# Minibinder edits against the flagellar export chaperone FlgN

Target, flagellar export chaperone FlgN from Pseudoalteromonas: MADQTALCLQKLSQQATQLESLLEVLDKELDTLASKSGDGLKDLARTKLTLVNAVQKLDKEIATFGDETLNSSEVASKIASIRKQLELCQHKNEVNAQAARQAQLSVQQMKEILIGTPTSVTYDQGGSVRTSDSGLVRNIKA
Starting binder, the first reference: NDDEGLSPSQKVQKRKIEALEAEIRFYKKIEANLLGIGIAIVKKLLRLAGGKDKDLKEELESLEKQKEELEEDIANM

The two are predicted to dock like this:
């Protein structure tokens, strides 16, 4: 007969290891975002997904233990530690999401410039460009 | 096709934009999964507390709101 508390603690220890690796990936991700190179963001995203999926799988496995096991002193203490690790991951991810959101806004702005080049319908229809800028600048702002 | 009107420099910029959008989208989906895990843990703790932990209730509401907002952001990309 398996010791349910010991089995649950093993799963929680595995989850804590995955969360620590995730914290490292989140730190690397912020450094990459700050460097503005863009190189390696896709590999970091894949590694982050793998770690997040592993944490989620372990969470689902931990959820199958009975309430007496989950309420035991040792398991409850370890869950509190896991929650603190996850809160730190969530905080670091919020910082990285803000940096990525700033990049998203920059990309959207670039798309508007690219789409709004003089091949737009307005110039074809008017035939006269009175005043777009460099010559367009004055027009476009209207 | 859209590339025909672009200079070599503009084609490079277009590919960078597309690559960045793809990375941002994947990043946001990963972030949504993190929020989902946090929600699952807090729901479990709240159930074990008989639904009566005010701090856990507030945290659950905050996480669910953050996840909902993020999913709306992803849907609008």
């Amino acid at each position: 007969m398996a010791d349910q508390t010991a089995l649950c603690l093993q799963k929680l220890s595995q989850q804590a290891t995955q969360l620590e690796s995730l914290l490292e990936v989140l730190d690397k991700e912020l450094d990459t975002l700050a460097s503005k190179s863009g190189d390696g963001l896709k590999d970091l995203a894949r590694t982050k997904l793998t770690l997040v999926n592993a944490v989620q799988k372990l969470d689902k496995e931990i959820a199958t233990f009975g309430d007496e096991t989950l309420n035991s002193s040792e398991v409850a203490s370890k869950i509190a530690s896991i929650r603190k690790q996850l809160e730190l991951c969530q905080h670091k991810n919020e910082v990285n999401a803000q940096a990525a959101r700033q990049a998203q806004l920059s990309v959207q702005q670039m798309k508007e410039i690219l789409i709004g080049t003089p091949t737009s319908v307005t110039y074809d229809q008017g035939g006269s460009v009175r005043t777009s800028d460099s010559g367009l600048v004055r027009n476009i702002k209207a | 096709n859209d590339d025909e009107g672009l200079s070599p420099s503009q084609k490079v910029q277009k590919r960078k934009i597309e690559a960045l959008e793809a990375e941002i989208r994947f990043y946001k989906k990963i972030e949504a999964n993190l929020l989902g895990i946090g929600i699952a843990i807090v729901k479990k703790l709240l159930r074990l507390a008989g639904g009566k932990d005010k701090d856990l209730k507030e945290e659950l509401e905050s996480l669910e709101k953050q996840k909902e907002e993020l999913e709306e952001d992803i849907a609008n990309m």

Structures and binding effects on this page are all inferred by computation; none has been observed in an experiment.

## Step 1: L34P

This edit puts proline in place of L34 in the binder's helix 1, and ranks far worse than the reference, a large predicted loss. In the reference, L34 rests against the target's V52, L86 and N93. P34 keeps only a faint touch on N93, and the whole binder shifts in the model. Binder residues Y27, I30 and I37 each lose a contact as well, though Y27 gains L33. The likely reason is that proline disrupts a helix when placed in its middle. The starting design stays the reference.

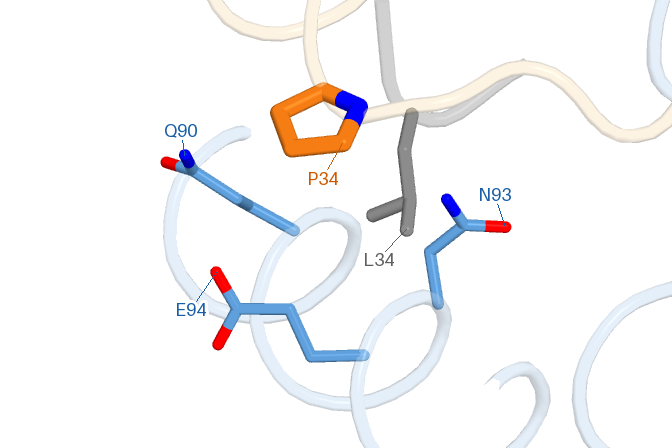
Close-up of L34P near target residues Q90, N93 and E94, with the old side chain gray, the new one orange and the target's residues blue. The close-ups each come from a single predicted structure, whose polar contacts are dashed; the text counts only contacts that most of the models share.

## Step 2: N33R

Swapping N33 for arginine, also in helix 1, ranks better: a plain predicted gain. N33 only grazes the target's L49, V52 and N53. R33 lies firmly against V52 and hydrogen-bonds to N53 and Q56. Arginine is long and rich in hydrogen-bonding groups, which probably lets it use the polar residues beside V52. The edit is carried forward, so the reference now contains R33.

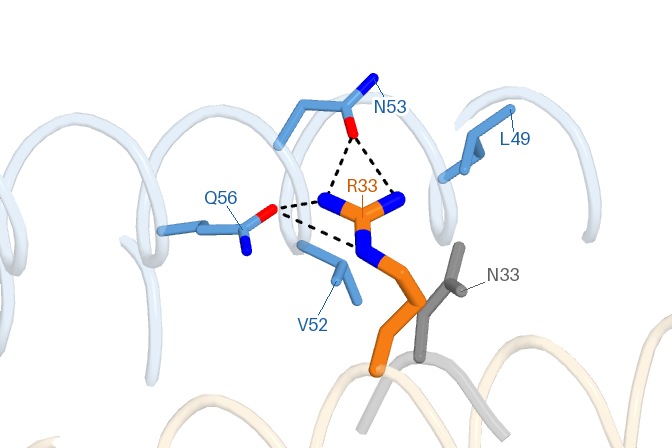
Close-up of N33R with target residues L49, V52, N53 and Q56.

## Step 3: I37V

Trimming I37 to valine ranks worse, a predicted loss. The binder's I37 sits in helix 1 against the target's V55, Q56 and L86, and V37 touches the same three. The contact list therefore does not show what is lost. One inference is that valine, being smaller, fills the space less well. The reference keeps I37.

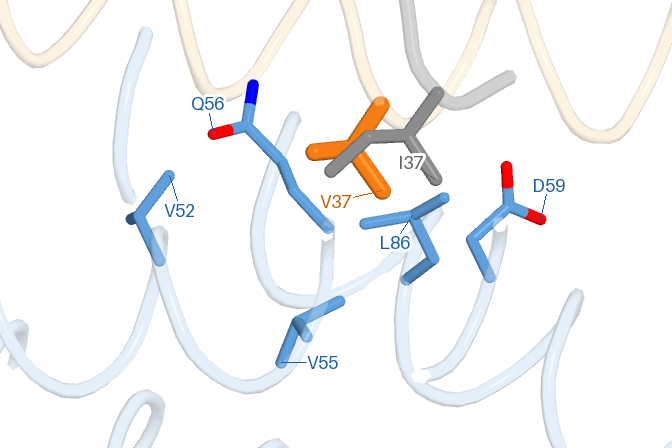
Close-up of I37V with target residues V52, V55, Q56, D59 and L86.

## Step 4: I37A + R47E

Together, these two helix 1 edits bring a large predicted loss, ranking far worse. Before them, I37 packs against the target's V55, Q56 and L86, while R47 forms a salt bridge with the target's D67. Afterwards the model finds no placement it can trust, so there are no new contacts to read. Alanine offers much less greasy surface, and glutamate would face D67 with the same charge; either could plausibly hurt, and the pair does not separate them. The reference is unchanged.

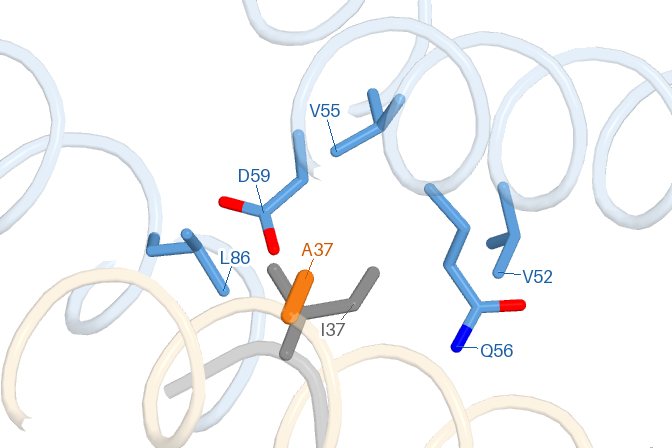
Close-up of I37A with target residues V52, V55, Q56, D59 and L86.

## Step 5: E31P + E59Y

This pair, one edit in each binder helix, ranks far worse, another large predicted loss. E31 sits near the target's E94, which has the same charge, and P31 makes only slight contact with K48. In helix 2, E59 has a salt bridge with the target's R83 but lies near the like-charged E87; Y59 gives up the salt bridge and rests on E87. The binder also shifts, and its I17, R33 and I37 each drop a contact while D2, Y27 and I37 each pick one up. Proline inside helix 1 is a likely contributor, but the shares cannot be split. Neither edit is kept.

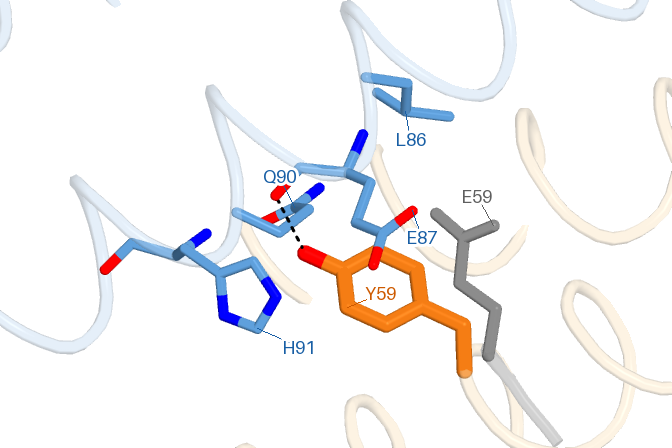
Close-up of E59Y with target residues L86, E87, Q90 and H91.

## Step 6: I30H

Histidine at position 30 ranks worse than the reference, a predicted loss. I30, in helix 1, lies against the target's K48, L49 and V52. H30 holds on to K48 and reaches A45, but leaves L49 and V52. New contacts appear nearer the start of the helix, from the binder's K16, I17 and E21, while L20 loses V107. A polar ring probably suits the greasy L49 and V52 less well than isoleucine does. I30 stays in the reference.

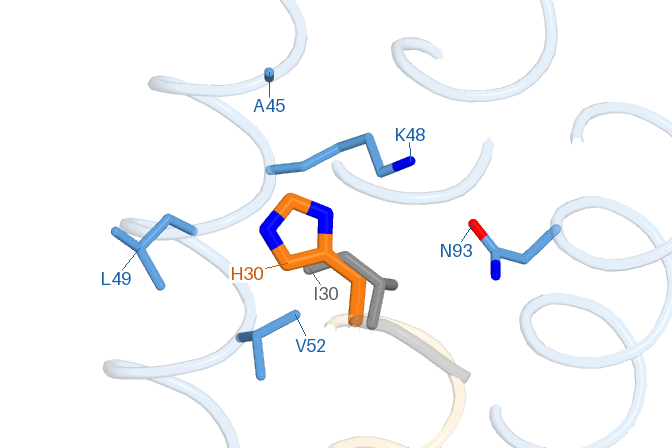
Close-up of I30H with target residues A45, K48, L49, V52 and N93.

## Step 7: I37R + I41L

Ranked against the reference, this helix 1 pair does worse, a predicted loss. R37 trades the packing of I37 on the target's V55, Q56 and L86 for a hydrogen bond to N53. L41 has no lasting contact, where I41 had rested on R83. The binder moves too: L20 and E23 find new partners around K36, G38 and L41 of the target, while I17 and I24 lose some of theirs. A charged side chain is probably a poor replacement for isoleucine beside V55 and L86, though I41L may share the blame. The reference stands.

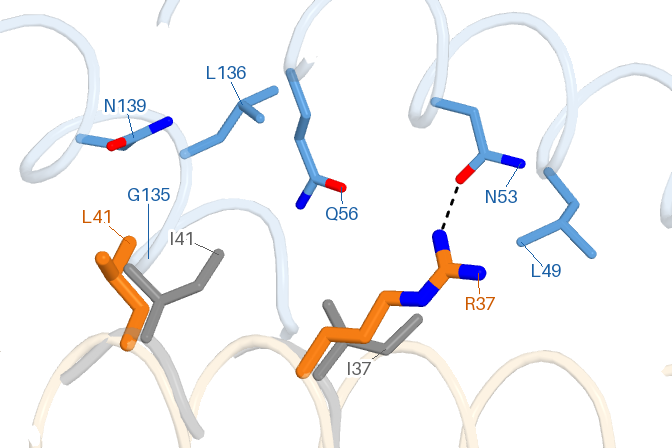
Close-up of I37R and I41L with target residues L49, N53, Q56, G135, L136 and N139.

## Step 8: L34Y + I41Y

Two tyrosines in helix 1 rank worse, a predicted loss, despite touching more of the target. Y34 keeps Q90 and N93 and adds L22, V52 and C89, but the backbone hydrogen bond from position 34 to Q90 disappears. Y41 keeps R83, adds I79, I82 and L86, and both packs on and hydrogen-bonds to Q15. Elsewhere R33 gains Q56 and L20 loses V107. The contacts do not explain the result, which is a reminder that more contacts need not mean better predicted binding. Both edits are dropped.

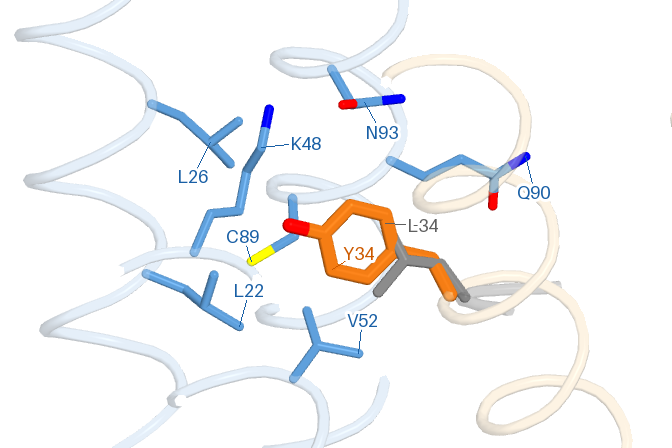
Close-up of L34Y with target residues L22, L26, K48, V52, C89, Q90 and N93.

## Step 9: R33H + G38S

With these two helix 1 edits, the design ranks about level with the reference. H33 still packs on the target's V52 but lacks R33's hydrogen bonds to N53 and Q56. S38 gains a hydrogen bond to Q90, where G38 only brushed L86. The binder shifts, with E21 gaining Q104 and L20 losing V107. The new hydrogen bond may offset those lost, but the pair cannot show this. The reference keeps R33 and G38.

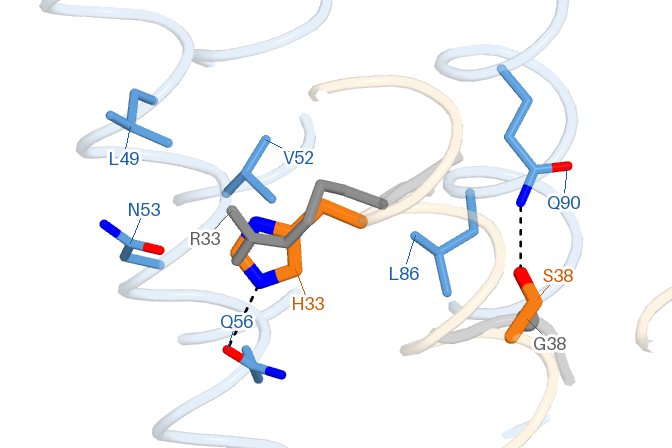
Close-up of R33H and G38S with target residues L49, V52, N53, Q56, L86 and Q90.

## Step 10: Q13K

Lysine at position 13, near the start of helix 1, leaves the predicted ranking about where it was. Q13 rests on the target's G135, and K13 has no lasting contact. Losing that contact costs little in the prediction, so it probably contributes little. The edit is not carried forward.

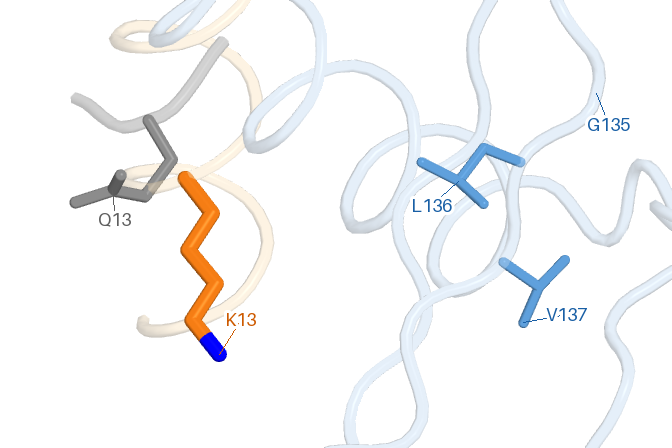
Close-up of Q13K with target residues G135, L136 and V137.

## Step 11: V42Q

Glutamine for V42 in helix 1 makes no real difference to the predicted ranking. V42 just grazes the target's R83, while Q42 hydrogen-bonds to it. At the same time, the backbone hydrogen bond from the binder's L34 to Q90 is lost. The two changes may cancel out. V42 remains in the reference.

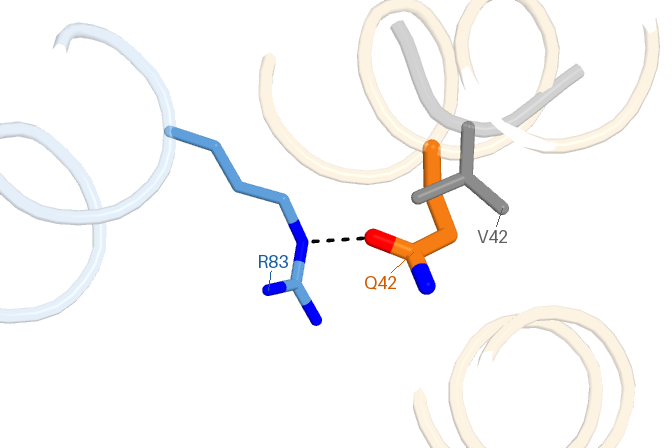
Close-up of V42Q with target residue R83.

## Step 12: K16R

Exchanging K16 for arginine, early in helix 1, ranks on a par with the reference. K16 has no lasting contact, whereas R16 hydrogen-bonds to the backbone of the target's K36. The positive charge is the same in both, and the added bond seems to be worth little in the prediction. The reference keeps K16.

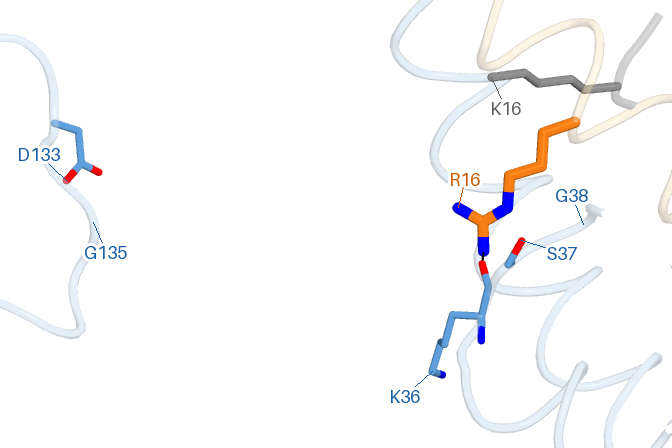
Close-up of K16R with target residues K36, S37, G38, D133 and G135.

## Step 13: I30V + I37F

This helix 1 pair ranks worse, a predicted loss. V30 keeps the target's K48 and L49 but loses V52. F37 reaches Q15, L19, D59 and I82 as well as V55 and L86, yet gives up Q56. Further along the helix, I17 gains Q108, I24 gains R101 and L20 loses V107. The smaller valine may fill its site less well, but the pair does not show which edit does the harm. Neither is kept.

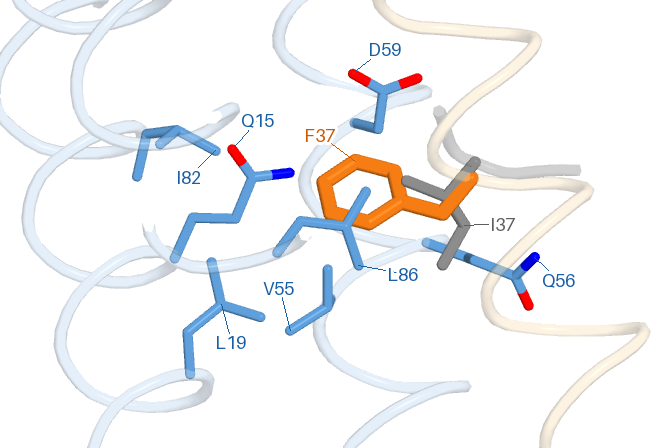
Close-up of I37F with target residues Q15, L19, V55, Q56, D59, I82 and L86.

## Step 14: I24T + Y27N

Changing I24 and Y27, one helix turn apart, ranks better, a plain predicted gain. I24 packs on the target's A100 and Q104; T24 hydrogen-bonds to Q104 instead. Y27 hydrogen-bonds to E29 and packs on E29, L33 and A100; N27 hydrogen-bonds to K48 and packs on A97. The backbone hydrogen bond from position 27 to N93 survives. Nearby, the binder's K16, E21 and E23 gain contacts with V107, Q104 and A100. Small polar side chains may suit the polar Q104 and K48, but the gain belongs to the pair. Both edits join R33 in the reference.

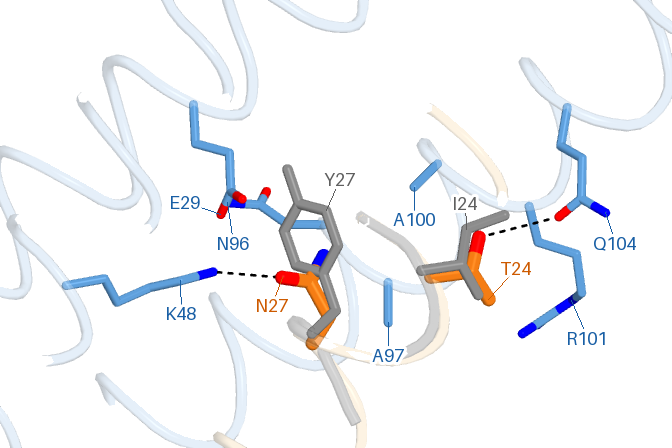
Close-up of I24T and Y27N with target residues E29, K48, N96, A97, A100, R101 and Q104.

## Step 15: E31S + L45F

Taken together, these helix 1 edits leave the design ranking about the same. E31 packs on the target's like-charged E94, while S31 hydrogen-bonds to N93 and E94. F45 keeps L45's contact with I79 but swaps R83 for L70. K44 also gains L70, while L48 loses it and L34 loses its backbone hydrogen bond to Q90. Gains and losses may balance. The reference is unchanged.

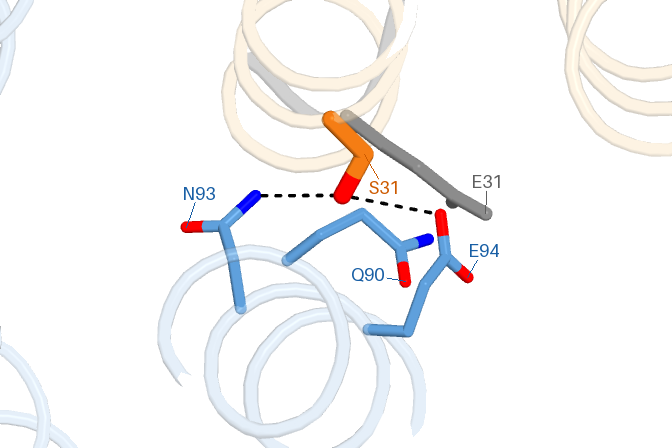
Close-up of E31S with target residues Q90, N93 and E94.

## Step 16: I37V

Valine at position 37, now beside T24, N27 and R33, ranks worse, a predicted loss. Both I37 and V37 pack on the target's V55, Q56, D59 and L86, and K44 even gains L70. As the partners do not change, the smaller size of valine is the likeliest reason. I37 stays.

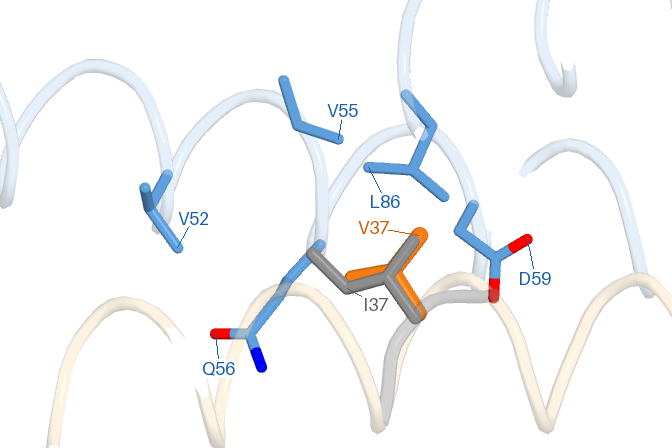
Close-up of I37V with target residues V52, V55, Q56, D59 and L86.

## Step 17: N27Y + I30N

Restoring tyrosine at 27 while placing asparagine at 30 ranks far worse, a large predicted loss. Y27 recovers its contacts with the target's E29 and A100 and keeps the backbone hydrogen bond to N93, but the hydrogen bond to K48 goes. I30 packs on L49, V52 and N93, while N30 barely reaches K48 and V52. The binder's E21, E23 and F26 also lose contacts, though K16 and L20 gain some. Polar asparagine is probably a poor match for L49 and V52, but N27Y may contribute. Neither edit is kept.

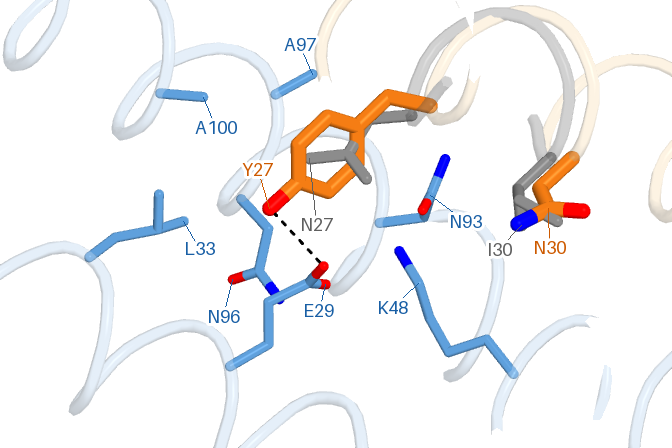
Close-up of N27Y and I30N with target residues E29, L33, K48, N93, N96, A97 and A100.

## Step 18: T24E

Glutamate at position 24 ranks about even with the reference. T24 hydrogen-bonds to the target's Q104; E24 does too, and also packs on R101. The opposite charge of R101 might be expected to help, but no clear predicted gain appears. T24 remains.

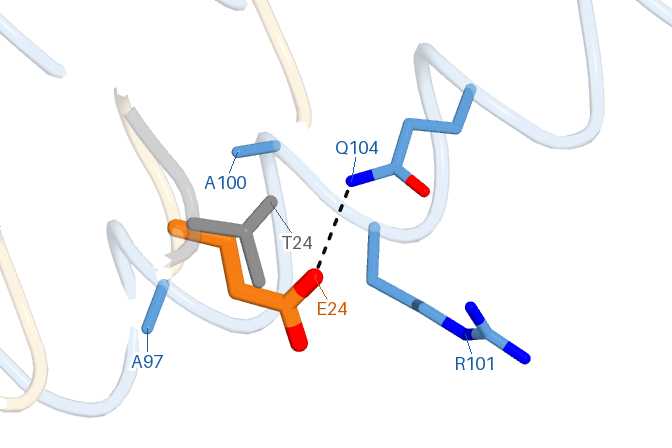
Close-up of T24E with target residues A97, A100, R101 and Q104.

## Step 19: E31K

Reversing the charge at position 31 leaves the predicted ranking much as it was. E31 packs on the target's like-charged E94, whereas K31 forms a salt bridge with it. E23 gains a salt bridge with K48 but loses A100, and I37 loses D59. Those losses may offset the better charge pairing. E31 stays in the reference.

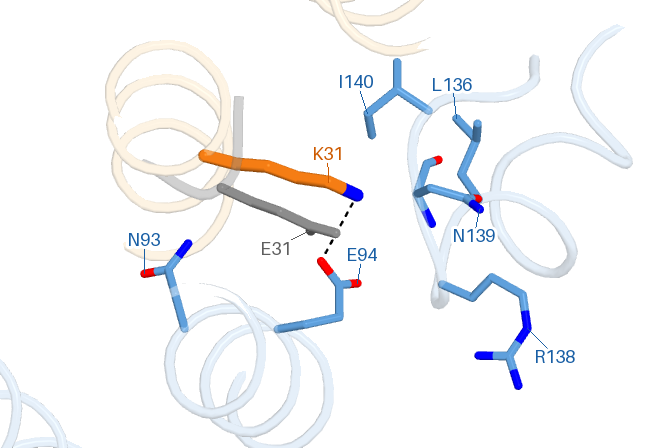
Close-up of E31K with target residues N93, E94, L136, R138, N139 and I140.

## The best design

The best design carries N33R, I24T and Y27N, and ranks far better than the starting binder, a large predicted gain.

Best design: NDDEGLSPSQKVQKRKIEALEAETRFNKKIEARLLGIGIAIVKKLLRLAGGKDKDLKEELESLEKQKEELEEDIANM

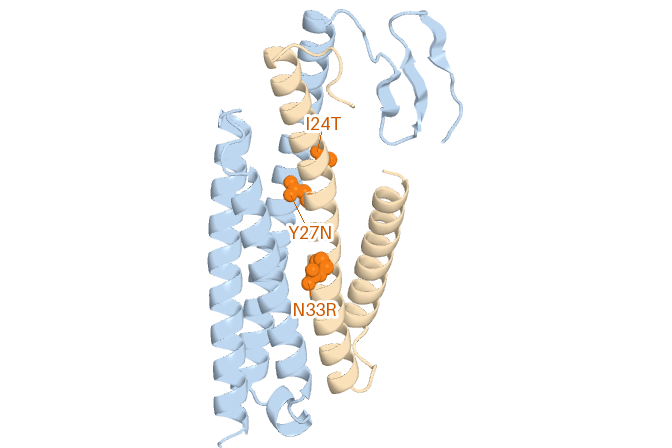
The whole final complex, with the target pale blue, the binder pale orange and the side chains that differ from the start as orange spheres.

## What this target wants from a binder

The predictions favor a helix 1 with a greasy core. Position 37, facing the target's V55, Q56, D59 and L86, favors isoleucine: valine alone loses in two backgrounds, and alanine, arginine and phenylalanine each appear in losing pairs. Position 30, by L49 and V52, also favors isoleucine; histidine alone loses, as do pairs containing valine or asparagine. At position 34, leucine is favored over proline, and probably over tyrosine, which was tried only in a pair.

Around that core, polar side chains can help. Arginine at 33 gains by itself beside V52, N53 and Q56, though histidine holds level when paired with G38S. Threonine at 24 and asparagine at 27 gain together, near Q104 and K48; glutamate at 24 does equally well.

Position 31, near E94, accepts lysine, and serine when paired with L45F. Positions 13, 16 and 42 tolerate the single edits tried, so new contacts there promise little.

The predictions advise against proline within helix 1, and against shrinking or adding polarity to the side chains at 30 and 37. The salt bridges from E59 to R83 and from R47 to D67 were disturbed only within losing pairs, so keeping them is a cautious choice, not a demonstrated need.